Side-chain swaps in a minibinder against a Pseudoalteromonas polyketide cyclase family protein

The target was a Pseudoalteromonas protein annotated as polyketide cyclase / dehydrase and lipid transport, or possibly one domain of it.

Target sequence: MQISESIDIKSSKMRVWSVITDIENASTWLSNIISIEIIDSPDNGINGLKWKEVRNFCGKEASEVMWITDSIENEHYRVRAESHGAVYLSQLSLAESDGTTTLTMSFRAEPQTFLAKLLSKIMTRFVLNSMIKEIQKDLTDIKEYVESASG

Starting binder, 73 residues: DDDEDEDELIELLKAMIEELKAAAKNGTRGGFKQAYFFLDIAFDNYLHHHHHPNDRVEELLRELLAIARAAMR

The site on the target combined a largely hydrophobic helical stretch, from F114 to S130, with strands and loops carrying F57 to A62, S83, H84 and Y88. Every structure and binding effect here was predicted, and none should be taken as an experimental finding. Each design made its swaps in the best binder so far, which we will call the parent.

Design 1. With D1W and D5W, the binder was predicted to bind less readily. In the first helix, D5 had hydrogen-bonded to the backbone of target R125. W5 merely leaned on that arginine, and W1 hardly reached it. Binder L9 also lost R125, so the added bulk may have unsettled this end of the helix. The parent stayed.

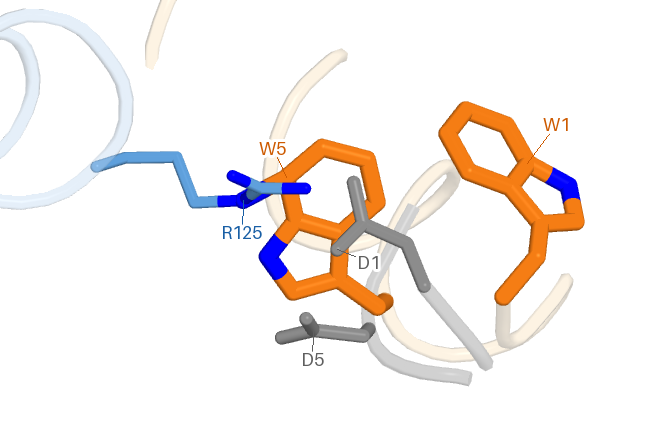
D5W and D1W near target R125, with old side chains in gray, new ones in orange and target residues in blue. These views use one predicted model apiece and draw its polar contacts as dashes; the text counts only contacts that most of the models share.

Design 2. Predicted binding for L9A with H50F was far stronger than for the parent. Shortening position 9, in the first helix, kept target R125 but gave up target F126. Meanwhile loop position 50, previously without a lasting contact, brought its new ring against F126. A greasy aromatic partner plausibly suited F126, though we cannot divide the credit between the swaps. This became the parent.

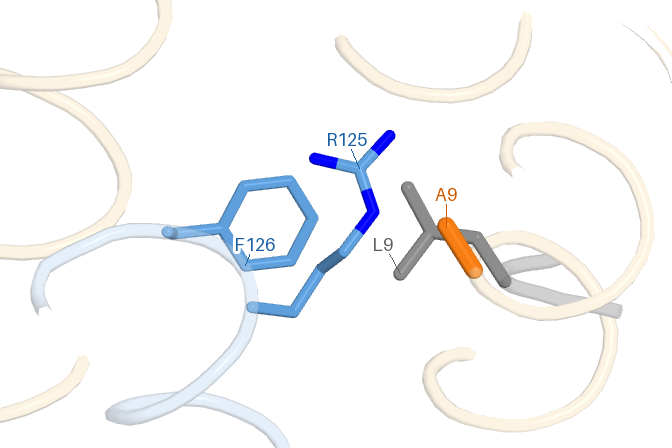
L9A beside target R125 and F126.

Design 3. Next came I41V and V57I, and modelled binding improved. In the second helix, V41 kept the isoleucine's partners, target F57, C58, K60 and V127. In the third, I57 still met target F126. Elsewhere, binder D5 gained a salt bridge to target R125, and binder D40 and D44 settled against target K60. Trimming one side chain and lengthening another may have seated the helices better. Both swaps were carried forward.

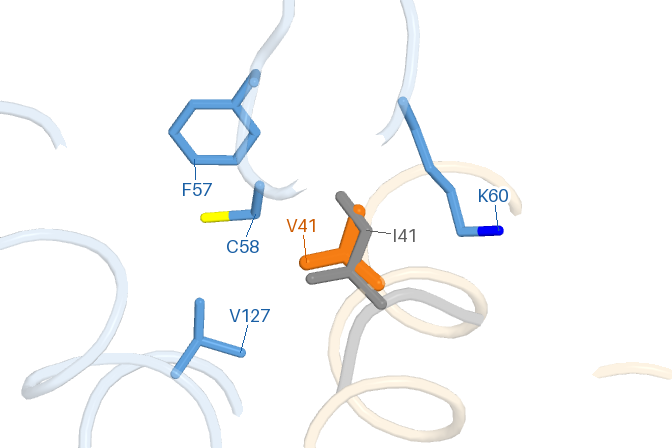
I41V among target F57, C58, K60 and V127.

Design 4. F37N with L64F was predicted to be very detrimental. In the second helix, F37 had lain across target F57, K60, E61 and A62, while L64, in the third, only grazed target I122. The new binder could not be placed reliably, so its contacts were unknown. Losing the broad ring was a plausible cause, as was crowding at position 64. We kept the parent.

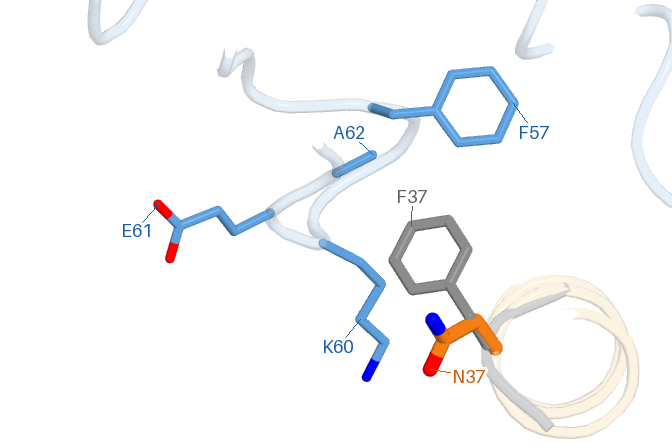
F37N with target F57, K60, E61 and A62.

Design 5. F50M and L64A together were roughly neutral in the prediction. M50 let go of target F126, A64 lost the faint touch on target I122, and binder N45 lost its hydrogen bond to the F126 backbone. These losses did not explain the level result, but they cautioned against treating F50 as indispensable. The parent was retained.

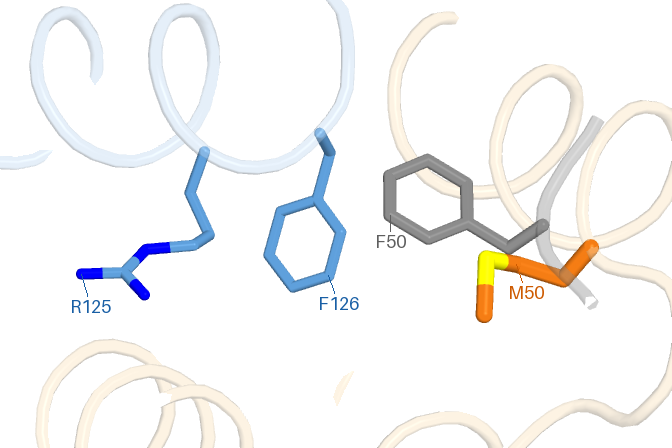
F50M near target R125 and F126.

Design 6. The variant carrying A15G and F38Y was expected to associate less readily than the parent. G15 lost the alanine's contact with target L118, and glycine also tends to loosen a helix. In the second helix, Y38 kept target F57 and M123 but lost L119, perhaps because a hydroxyl fitted poorly among those greasy side chains. Neither swap was kept.

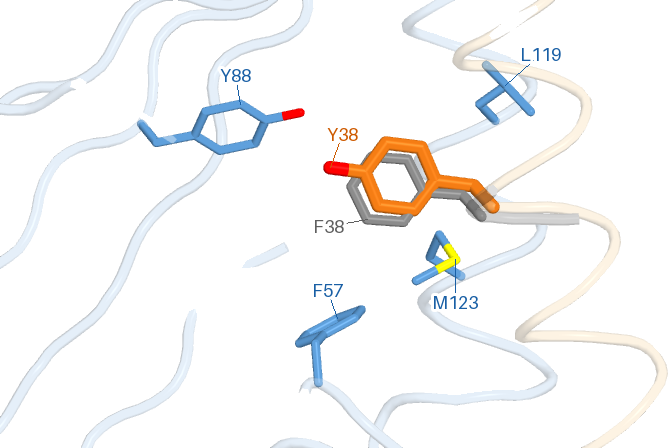
F38Y with target F57, Y88, L119 and M123.

Design 7. Given L13F and F38M, the binder was predicted to bind far less readily. F13, in the first helix, met target I122 and F126 just as leucine had, while M38 held target L119 and M123 but lost F57. Binder D5 and A9 both came away from target R125, suggesting that the larger ring might have displaced the first helix. The parent stayed.

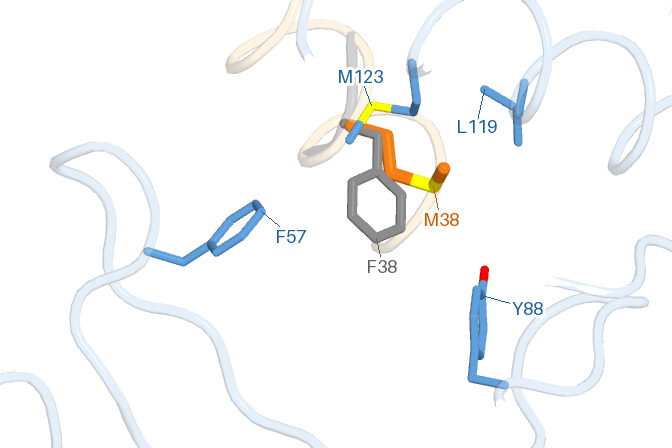
F38M with target F57, Y88, L119 and M123.

Design 8. Computed binding for Q34I with F37H was weaker than for the parent. Both sat in the second helix. Q34 had hydrogen-bonded to target S83, which isoleucine's side chain cannot do, and I34 touched only target H84. The smaller, more polar H37 kept target A62 but lost F57, K60 and E61. Either loss could have mattered, and both swaps were dropped.

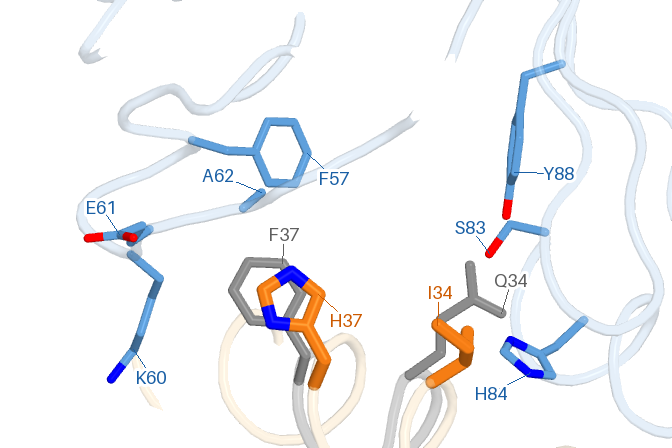
F37H and Q34I with target F57, K60, E61, A62, S83, H84 and Y88.

Design 9. We turn to M16L and L39M, whose modelled binding was far weaker. From the first helix, M16 had spanned target L115, L118, L119 and I122, but the shorter, branched leucine reached only L118 and L119. From the second, M39 kept I122 and lost L119. Binder Q34 gained a hydrogen bond to target Y88, yet shape on the hydrophobic patch apparently mattered more. The parent remained.

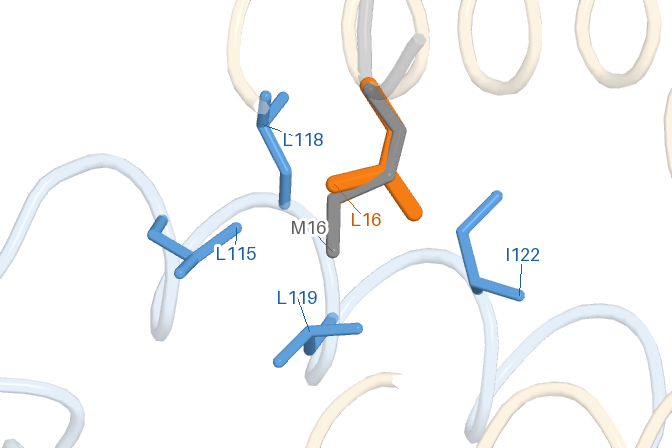
M16L against target L115, L118, L119 and I122.

Design 10. F37Y with F50D was predicted to harm binding greatly. Y37 added a hydrogen bond to the backbone of target F57 but lost target E61. D50 made no lasting contact, and binder V41 slipped off target F57. Since methionine at 50 had lost target F126 without a net penalty, the trouble may have been the new charge, the hydroxyl at 37, or both. Neither was kept.

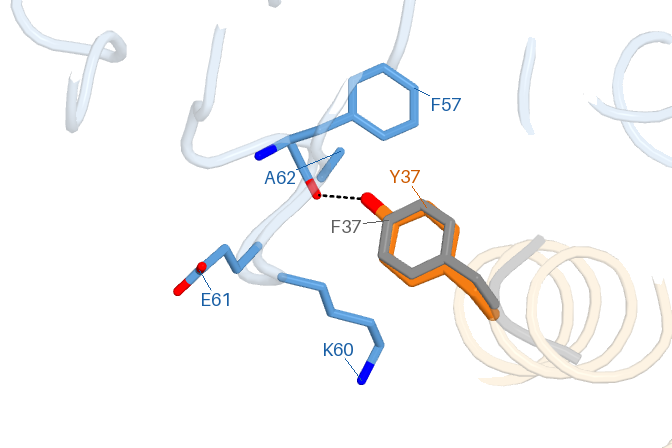
F37Y with target F57, K60, E61 and A62.

Design 11. In the model, L13W with A15I strongly disfavored binding. W13 retained target I122 and F126, and I15 reached target F114 as well as L118. However, binder D5 and A9 lost target R125, just as in design 7, and binder E19 lost target L115. That repeat suggested that an aromatic ring at 13 pushed the first helix out of place. The parent stayed.

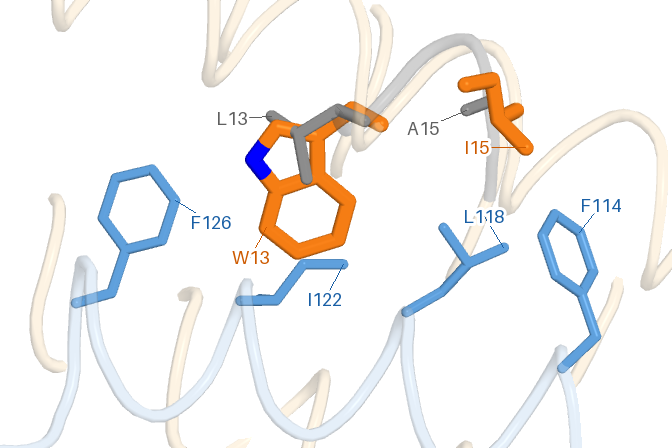
L13W and A15I with target F114, L118, I122 and F126.

Design 12. The F38L and L61F variant was expected to associate more readily than the parent. L38 kept target L119 and M123 while releasing F57. In the third helix, where leucine had only brushed target F126, F61 rested against both F126 and I122. Methionine at 38 had made the same contacts as leucine in a much poorer design, so the ring at 61 was a plausible contributor, though never tested alone. This became the parent.

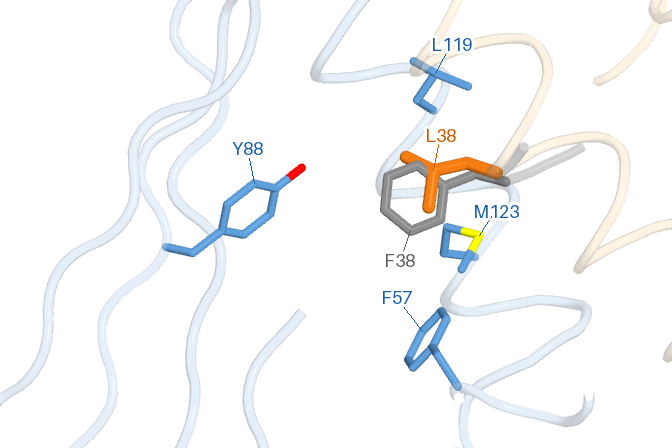
F38L with target F57, Y88, L119 and M123.

Design 13. With E6D and A23M, both in the first helix, predicted binding was about as before. D6 lost a marginal contact with target R125. M23 reached target L115, which alanine had not, but binder L20 lost that same residue, and binder F61 lost target I122. Gains and losses seemed to cancel, and the parent was retained.

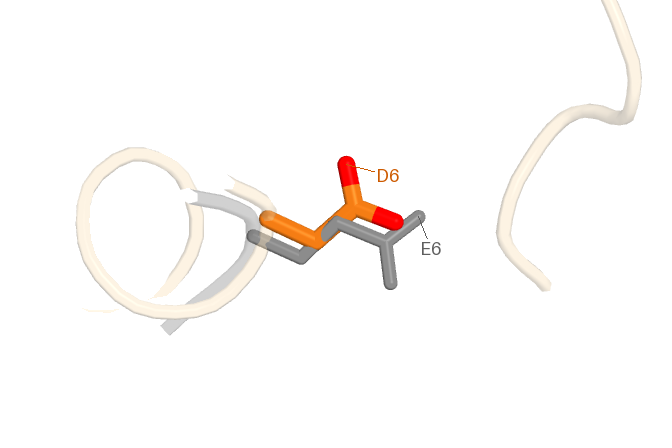
E6D, with no target residue near enough to be drawn.

Design 14. Modelled binding for L12F with F37H fell below the parent's. F12 added target R125 and F126 to leucine's K121 and I122, and binder E19 gained a salt bridge to target K121. But binder M16 lost target L115 and L119, and H37 was left just skimming target E61. The interface appeared to have shifted at the expense of its hydrophobic contacts. Both swaps were dropped.

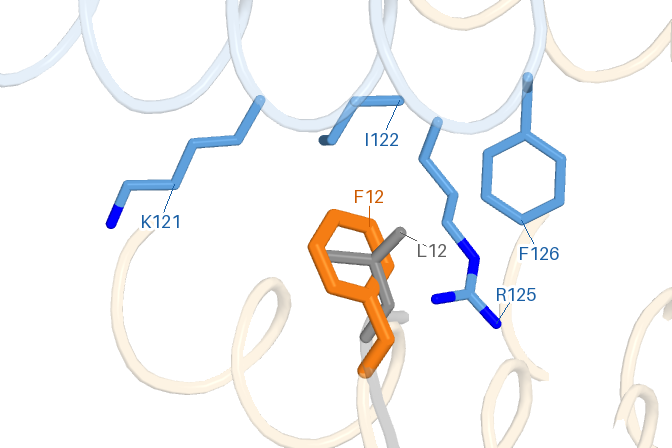
L12F with target K121, I122, R125 and F126, the old binder overlaid on the new pose.

Design 15. For A23M with T28N, computed binding was on par with the parent. Loop position 28 had no lasting target contact as either residue. M23 again took over target L115 from binder L20, apparently exchanging one hydrophobic contact for another. The parent stayed.

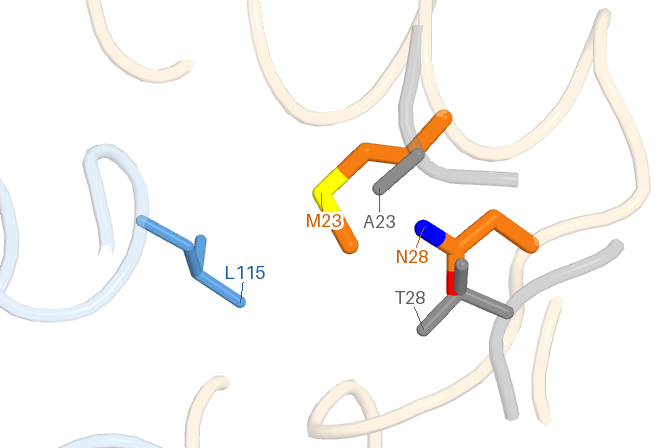
A23M and T28N, with target L115.

Design 16. L20F with G30M was predicted to be detrimental. F20 met only target L115, as leucine had, and M30, in a loop, lost glycine's slight contact with target H84. Binder L13, E19 and N45 lost target F126, L115 and V127, respectively. The extra bulk found no new partner and may have disturbed the fit, so we kept the parent.

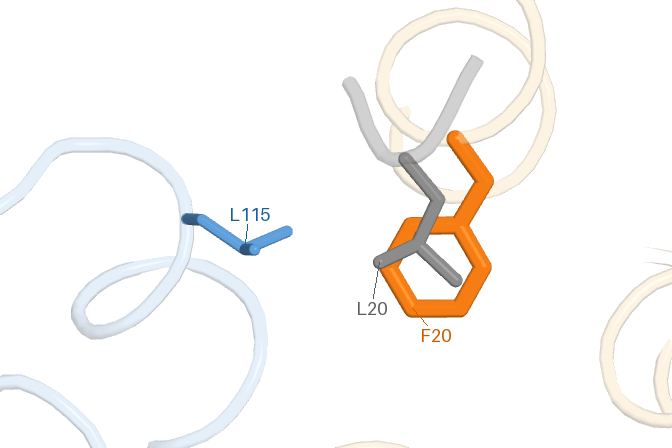
L20F beside target L115.

Design 17. D1N with A23M left predicted binding essentially unchanged. Position 1 held no lasting contact before or after, and M23 once more replaced binder L20 on target L115. That exchange had brought no gain with any accompanying swap, and the parent remained.

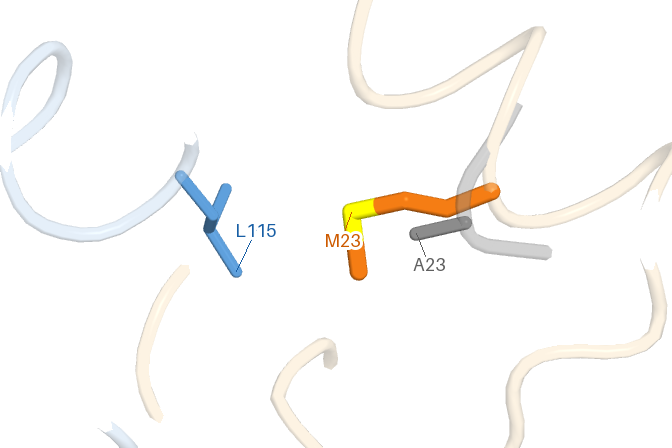
A23M beside target L115.

The best binder was therefore design 12, carrying L9A, F38L, I41V, H50F, V57I and L61F. It was predicted to bind far better than the start, with a confidently modelled interface.

Final binder: DDDEDEDEAIELLKAMIEELKAAAKNGTRGGFKQAYFLLDVAFDNYLHHFHHPNDRIEELFRELLAIARAAMR

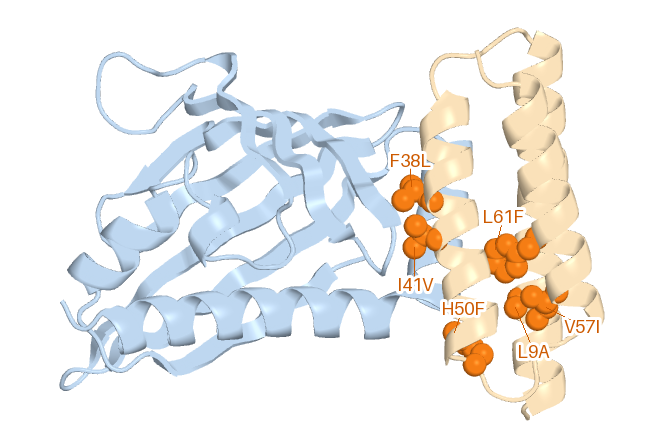
The whole final complex, with the target in pale blue, the binder in pale orange and side chains that differ from the start as orange spheres.

So what did this target want? Because swaps came in pairs, the lessons for single positions remain inferences. The predictions favored a closely fitted hydrophobic surface along the target helix. Binder L12, L13, M16, L20, L38 and L39 covered the stretch from target L115 to M123, with flexible methionine at 16 spanning the patch. Binder Y46, F50, I57 and F61 gathered around target F126, and a small alanine sufficed at binder position 9.

On the target's strands, the predictions favored phenylalanine at binder 37, since every design that replaced it fared worse, and a compact valine at 41. Polar support came from the binder's acidic D40 and D44 at target K60, and from its N45, hydrogen-bonded to target S130 and the F126 backbone.

The predictions argued against aromatic bulk at binder positions 5, 12, 13 and 20, more polar residues at 37, exchanging methionine and leucine at 16 and 39, and perhaps a charge at 50. A new contact offered little when it displaced an existing one.